The binder covers a patch of phosphopantetheine adenylyltransferase where β-strands lie between two helices, offering hydrophobic side chains, exposed backbone and a pair of glutamates.

Target: MEDGCRRRVAVFAGSFDPFTVGHLDLVKRAAMMFDSLFVVVAQNASKKNLFDAETRAAMVEEAVSEIPNVSVAVHGGLTVDFMKTVGAHYLVRGIRNSSDLDAEQAVAWNNKVIYGNGDVETVLLLSAQEHLVVSSTLVRELLKCGAAKSASEQKSLISKYVPKNMVSMLLKEFRKNYEAI

Starting nanobody: QVQLQESGGGLVQPGGSLRLSCAASGFTSSIEQMGWFRQAPGKEREFVAASIRATDTTNYADSVKGRFTISTDNAKNTVYLQMNSLNSGDTAVYYCAAIANRVSIDFRPSDFDYWGQGTQVTVSS

Predicted structure:
């Protein structure tokens, strides 16, 4: 019985379409602050994702494989429902500017209400300066702009924005989808 | 060659106990979640219990809460199911299941990648 010993378990959730070096930096920093961190790939019915949730999760698994206290999940419902089930009380979010902060305050209050008893805390991490321009949107646009190029040339376009150990899988999955169209 | 091997099934009287074991071998990745499902004749395979490696979090179907206990030996990639206060509704083939590399909280059979062959548990009146 471990009643007097409580693990600090956190969640970092997002679409990760795809996962970027900016996300990886936040994961590494959060993993140092908590006993366990779940990186939760959001699954929704939206047609906007370039990759399906299982593909996005596989890429995240590759990117974080060297971090021992990080686990990956796919979840299609509310993040707080995932948190309740795994016993997580901390939600980690990245912010880049004051506009992000305003949006996150509203979400954090709503999450406390949904979780019940107010037993969830939102932890905001400032994005590193070198990652302020890194986004999944940028990576997706570079992949599309490079679709007719060789794999080596396409790799050059994206390599500084995605984790190194994920790049080959990202290109393989993108080109598979591109050729199928 | 990934394998999940169940053992410990058998015939037991109502109110009795059994302990199931499931050993995993051949995995090249860490196993993030292991659990138990069961299937009675003419019914769909249903969730019984699961354990999440990272947090030692356990989850149970409502029908078995308080009677069944899941536990793990992560060093051996082995999961156990202690079944107490058994009744005729517990008669089923019990399947071990696992997810490598990720966690799922929906506990649907389709979420689990690997399955054992099953072990019969029969509770006779």
């Amino acid at each position: 019985m471990e009643d007097g010993c409580r693990r600090r378990v956190a969640v970092f959730a997002g679409s990760f379409d795809p996962f970027t070096v900016g996300h990886l930096d936040l994961v590494k920093r959060a993993a140092m602050m908590f006993d366990s961190l779940f990186v939760v790939v959001a699954q929704n019915a939206s047609k906007k994702n370039l990759f399906d949730a299982e593909t996005r999760a596989a890429m995240v698994e590759e990117a974080v494989s060297e971090i021992p206290n990080v686990s990956v999940a796919v979840h299609g419902g509310l993040t707080v429902d995932f948190m309740k089930t795994v016993g997580a009380h901390y939600l980690v979010r990245g912010i880049r500017n004051s506009s992000d902060l305003d949006a996150e305050q509203a979400v954090a209050w709503n999450n406390k209400v949904i979780y019940g008893n107010g037993d969830v805390e939102t932890v905001l991490l400032l994005s590193a300066q070198e990652h302020l321009v890194v986004s999944s949107t940028l990576v997706r646009e570079l992949l599309k702009c490079g679709a007719a190029k060789s794999a080596s040339e396409q790799k050059s376009l994206i390599s500084k924005y995605v984790p190194k150990n994920m790049v080959s899988m990202l290109l393989k999955e993108f080109r598979k989808n591109y050729e199928a169209i | 060659q990934v394998q999940l091997q169940e053992s410990g099934g058998g015939l037991v009287q109502p109110g009795g106990s059994l302990r199931l074991s499931c050993a995993a071998s051949g995995f090249t990745s860490s196993i993030e979640q292991m659990g138990w499902f069961r299937q009675a004749p003419g019914k769909e395979r249903e969730f019984v219990a699961a354990s999440i490696r990272a947090t030692d979090t356990t989850n149970y179907a409502d029908s078995v809460k308080g009677r069944f206990t899941i536990s793990t030996d992560n060093a051996k990639n082995t999961v156990y199911l202690q079944m107490n206060s058994l009744n005729s509704g517990d008669t089923a083939v019990y399947y071990c299941a696992a997810i490598a590399n990720r966690v799922s909280i929906d506990f649907r059979p389709s979420d689990f990648d690997y399955w054992g062959q099953g072990t019969q548990v029969t509770v006779s009146s």

Numbering runs sequentially along each chain, with no antibody scheme. The structures are computed, and every effect on binding is a model's judgment of the interface, not a measurement. Each design is compared with the template, the best design so far.

What happens with N to D at position 101 and I to S at position 105? In the binder's CDR3, N101 grazes target E61 and V72, while I105 rests on target H75, F82 and T85.

Prediction: Binding is much weaker, and the model finds no reliable pose. Serine probably covers the hydrophobic patch poorly, and aspartate may repel E61.

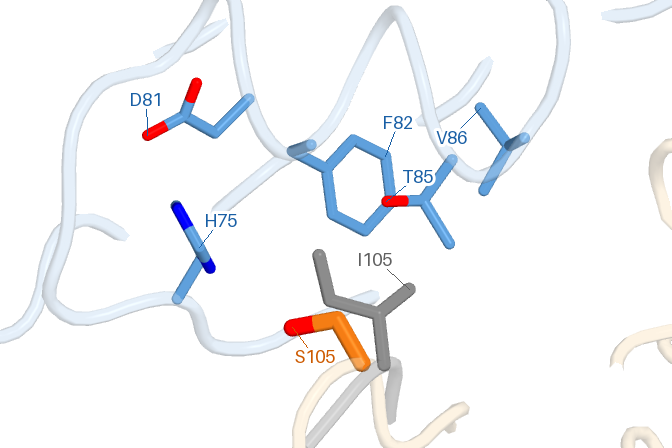
I to S at position 105, overlaid on the earlier pose near target H75, F82 and T85, with old side chains gray, new ones orange and target residues blue. Dashes in these pictures mark polar contacts in a single prediction; a bond that most other predictions lack is treated as absent in the text.

What about I to V at position 105 alone, shortening the side chain that meets target H75, F82 and T85?

Prediction: The change is neutral, and the template stays. V105 keeps F82 and T85, so the lost H75 contact seems dispensable.

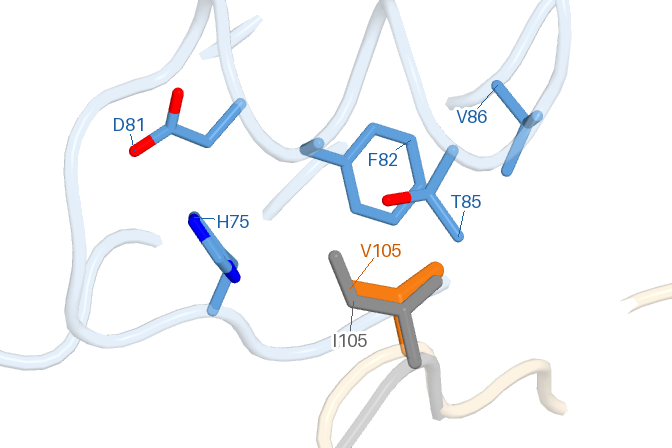
I to V at position 105, beside target H75, F82 and T85.

How does CDR3 take R to P at position 102, V to H at position 103 and I to L at position 105? R102 forms a salt bridge with target E54. V103 lies against target F38 and pairs backbones with V72, and I105 covers the F82 patch.

Prediction: This design is less likely to bind, by the model, and its placement is uncertain. Proline removes the charge and may distort the neighboring backbone pairing, though any of the changes could contribute.

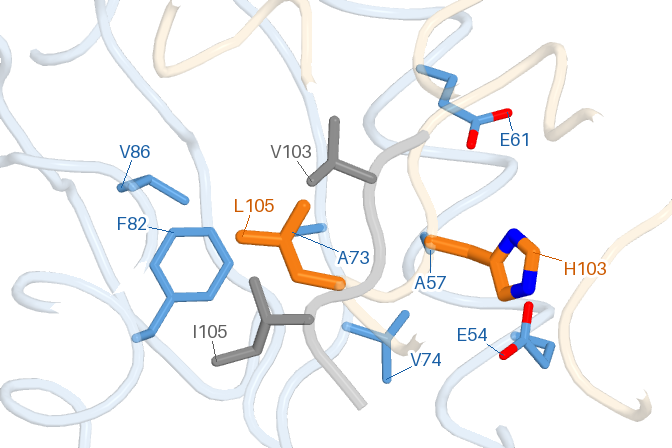
I to L at position 105 and V to H at position 103, overlaid on the earlier pose near target A73, V74 and F82.

What follows from E to K at position 32, where the CDR1 glutamate hydrogen-bonds to target S71?

Prediction: The design comes out ahead and becomes the template. K32 only brushes target V70 and S71, so direct contacts do not explain the gain. A positive charge may suit a surface bearing glutamates.

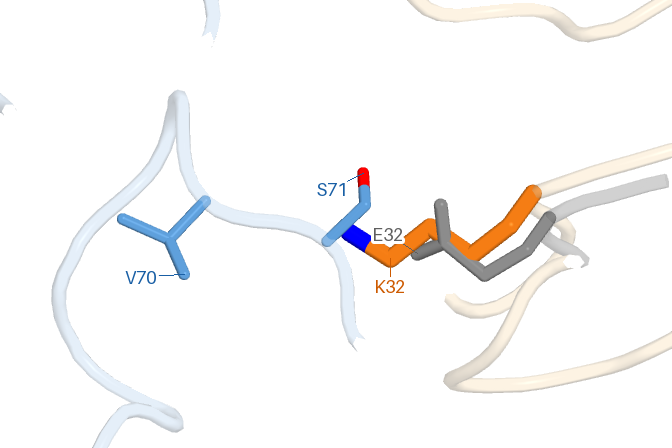
E to K at position 32, near target V70 and S71.

Suppose CDR3 gets R to F at position 102, V to I at position 103 and I to E at position 105? R102 now bridges to both target E54 and E61, V103 meets F38 and V72, and I105 touches H75, F82 and T85.

Prediction: The combination is strongly deleterious. F102 lies along target E61 and V72 to V74, I103 retains the backbone pairing, and E105 hydrogen-bonds to H75. These contacts and others gained nearby apparently cannot offset losing the salt bridges and putting a charge beside F82.

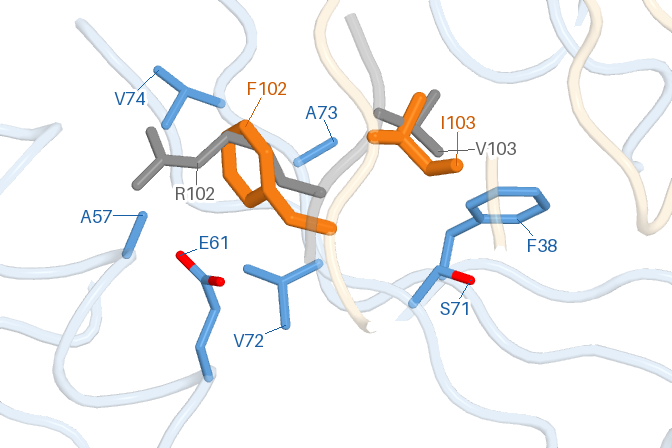
R to F at position 102 and V to I at position 103, with target F38, E61 and V72.

What is the effect of R to N at position 102 with R to L at position 108? R102 engages target E54 and E61, while R108, also in CDR3, has no consistent partner.

Prediction: The design falls far behind, without a dependable pose. Losing the salt bridges is the likelier cause, although both changes remove positive charge.

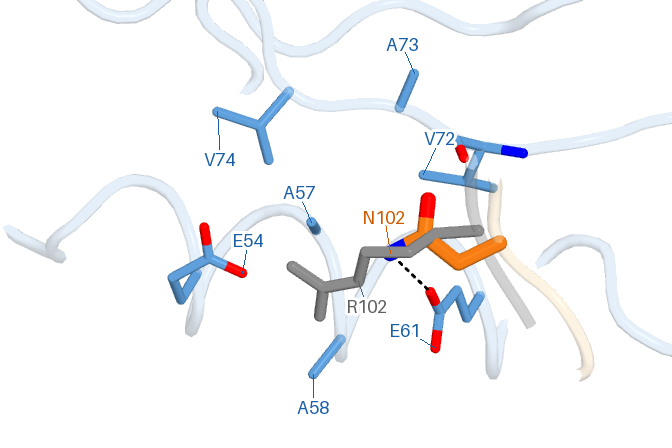
R to N at position 102, near target E54 and E61.

How does I to F at position 52 fare alongside I to V at position 105? I52, in CDR2, sits against target F38 and V86, and I105 against H75, F82 and T85.

Prediction: Binding is much stronger, and both changes enter the template. F52 contacts target T85 and V86, and V105 contacts F82 and T85. Binder K32 and T55 gain hydrogen bonds to the backbone of target V70 and V86 respectively, and binder A54 reaches F38, while D56 loses its salt bridge to target R7. Valine was neutral earlier, so the gain may come from F52 or from the pair settling together.

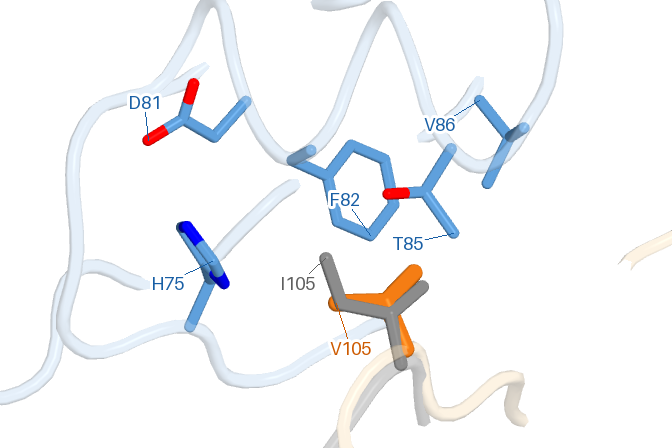
I to V at position 105, with target F82, T85 and V86.

What comes of Q to I at position 33, F to I at position 52 and F to Y at position 107? Q33 in CDR1 has no regular target contact, F52 leans on target T85 and V86, and F107 in CDR3 on T85.

Prediction: The set is beneficial and is carried forward. I33 also lacks a steady partner, I52 keeps V86, and Y107 only skims T85. Binder T55 now reaches target G87 and R102 reaches V74, though some hydrogen bonds disappear. The contacts offer no clear explanation, but position 52 evidently need not be aromatic.

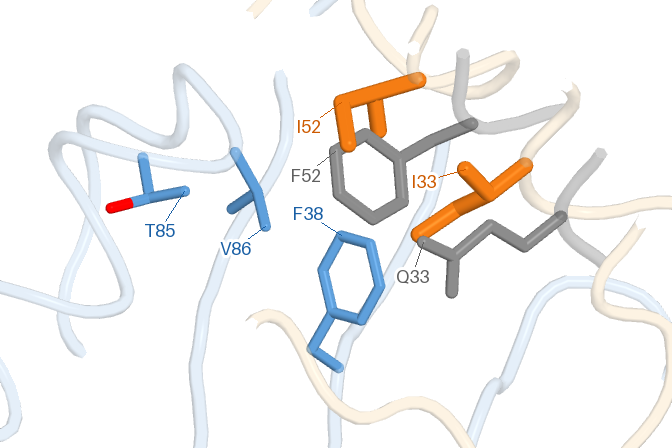
F to I at position 52 and Q to I at position 33, with target F38, T85 and V86.

What if the changes are K to Q at position 32, N to V at position 101 and V to W at position 105? K32 rests on target S71, N101 lightly touches V72, and V105 sits on F82 and T85.

Prediction: Binding is far less likely, and no convincing complex emerges. Tryptophan may be too bulky here, but its effect cannot be separated from the others.

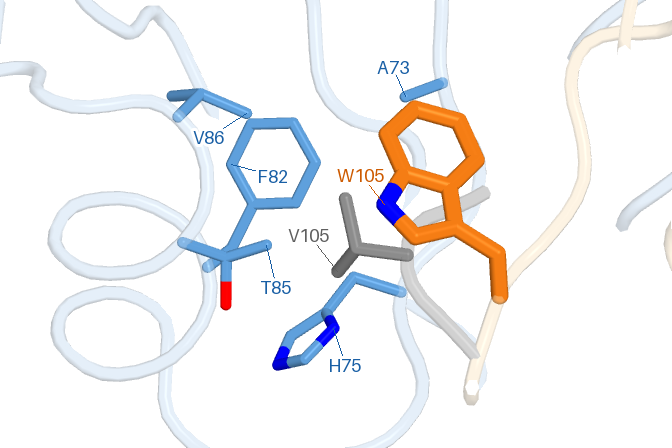
V to W at position 105, near target H75, F82 and T85.

How does the model judge V to M at position 103? V103 nestles among target F38, A73 and F82 and pairs backbones with V72 and V74.

Prediction: Binding is much weaker. M103 keeps F38, A73 and the V74 pairing but loses F82 and the V72 pairing. A short, β-branched side chain probably fits better and favors the extended backbone that pairing requires.

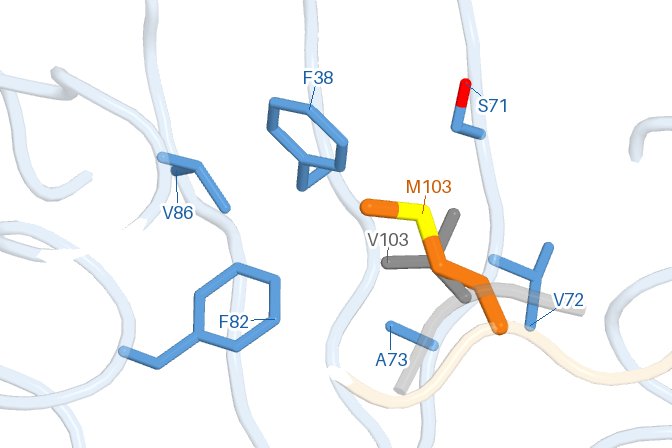
V to M at position 103, among target F38, V72, A73 and F82.

Where do K to R at position 32 and T to D at position 57 lead? K32 contacts target S71. T57, in CDR2, hydrogen-bonds to the backbone of target V86 and lies against V86 and G87.

Prediction: The design comes out far behind, with no trustworthy pose. Arginine preserves the charge, so suspicion falls on aspartate, which may be repelled by backbone carbonyls at the helix end.

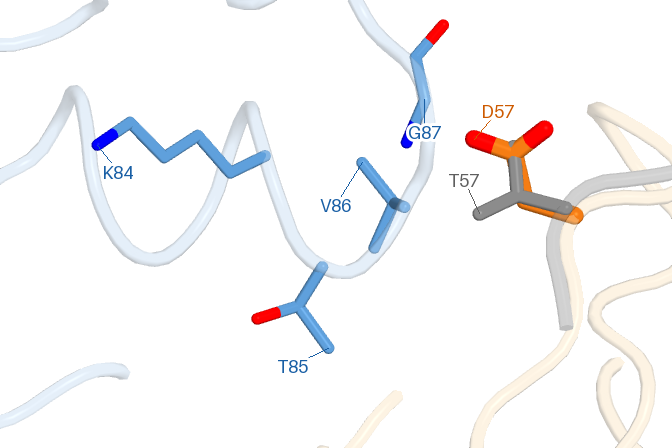
T to D at position 57, near target T85, V86 and G87.

What does R to H at position 102 do? The arginine forms salt bridges with target E54 and E61, hydrogen-bonds to the E54 backbone, and lies across A57 and V74.

Prediction: The change is strongly deleterious. H102 hydrogen-bonds to E54 and touches A57, V72 and V74, but forms no salt bridge. Shorter and mostly uncharged, histidine seems unable to serve both glutamates.

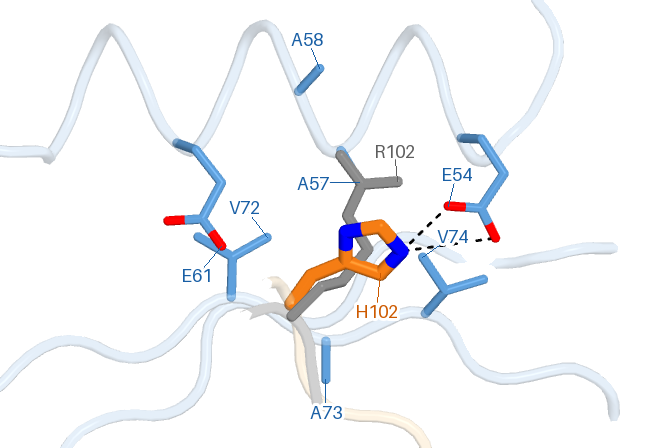
R to H at position 102, with target E54, A57 and E61.

And R to S at position 102, replacing that same link to target E54 and E61?

Prediction: Binding is weaker, though the drop is smaller than with histidine. S102 hydrogen-bonds to E61 through both side chain and backbone, which may partly compensate for the missing charge.

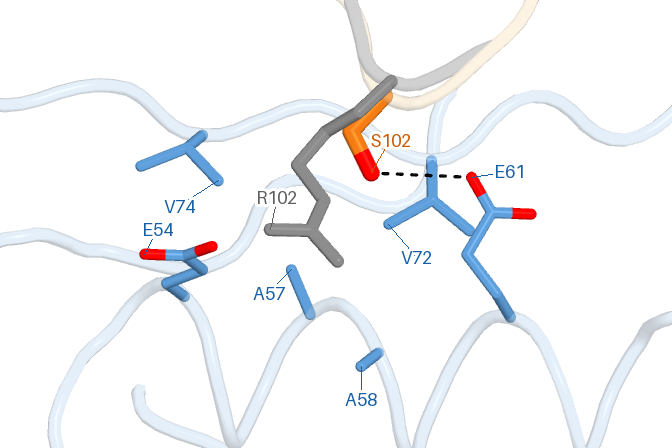
R to S at position 102, near target E54 and E61.

What results from T to V at position 55, V to T at position 105 and Y to F at position 107? T55 in CDR2 touches target V9, V86 and G87 and hydrogen-bonds to the V86 backbone. V105 meets F82 and T85, and Y107 grazes T85.

Prediction: This design is much less likely to bind. V55 contacts V9, F38 and V86, T105 keeps F82 and T85, and F107 rests on T85. However, both position 55 and T57 lose their hydrogen bonds to V86. That loss may be the cost, as may a hydroxyl beside F82.

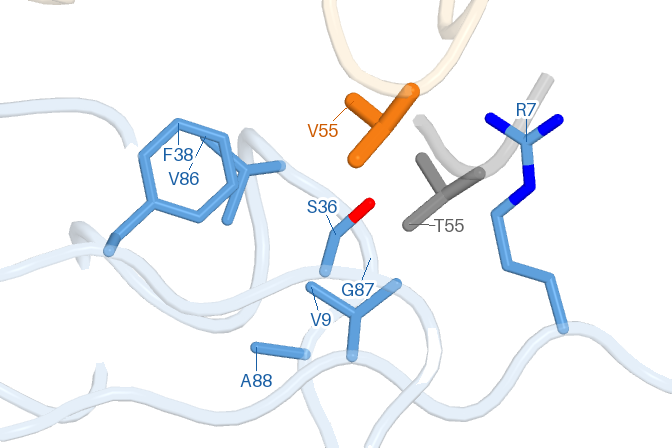
T to V at position 55, with target V9, F38, V86 and G87.

How do R to Y at position 102, V to L at position 105 and Y to S at position 107 work together? R102 holds target E54 and E61, V105 covers F82 and T85, and Y107 just reaches T85.

Prediction: Binding is far weaker, and the pose is unresolved. Losing arginine is a plausible cause, given the single changes at 102, though the others may contribute.

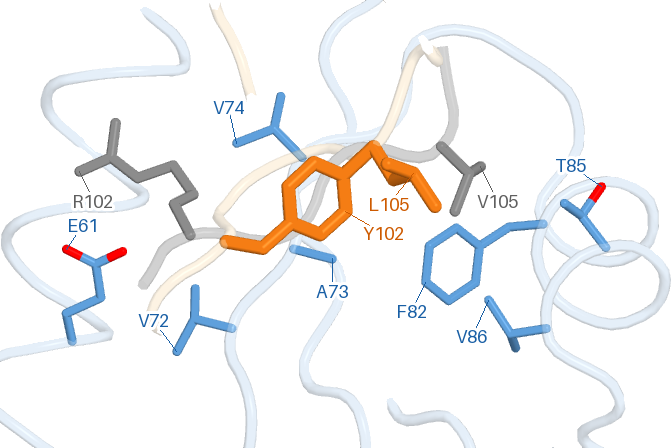
R to Y at position 102 and V to L at position 105, overlaid on the earlier pose near target E61, V74 and F82.

What about I to S at position 52, T to W at position 55 and S to Y at position 104? I52 presses on target V86, T55 hydrogen-bonds to its backbone, and S104 in CDR3 brushes V74.

Prediction: The design lands far behind, and the model cannot place it reliably. Serine may leave V86 uncovered, while the large rings could crowd the interface.

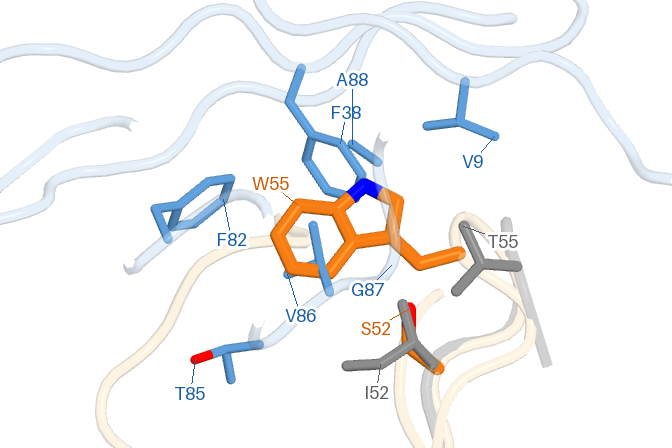
T to W at position 55 and I to S at position 52, overlaid on the earlier pose near target V9, F38 and V86.

The best design overall carries E to K at position 32, Q to I at position 33, I to V at position 105 and F to Y at position 107. Its modelled interface is confident, and its predicted binding is much stronger than the starting nanobody's.

Final nanobody: QVQLQESGGGLVQPGGSLRLSCAASGFTSSIKIMGWFRQAPGKEREFVAASIRATDTTNYADSVKGRFTISTDNAKNTVYLQMNSLNSGDTAVYYCAAIANRVSVDYRPSDFDYWGQGTQVTVSS

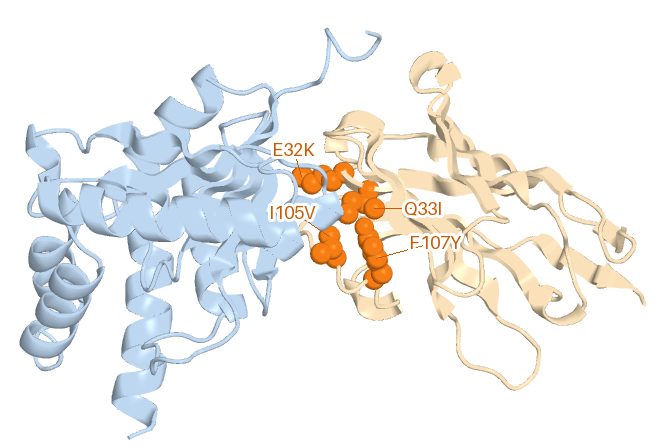
The final complex, with the target pale blue, the binder pale orange and side chains that differ from the start as orange spheres.

So what does this target want from a binder? The predictions most clearly favor arginine at 102, spanning target E54 and E61, and valine at 103, touching F38, A73 and F82 while pairing with the V72 to V74 strand. They favor valine or isoleucine at 105 against F82 and T85, and lysine over glutamate at 32. On evidence from combined changes, they also favor isoleucine or phenylalanine at 52 over V86, and threonines at 55 and 57 bonding to its backbone. Avoid uncharged residues at 102 and methionine at 103 and, more tentatively, polar or bulky side chains at 105 and added acids at the interface.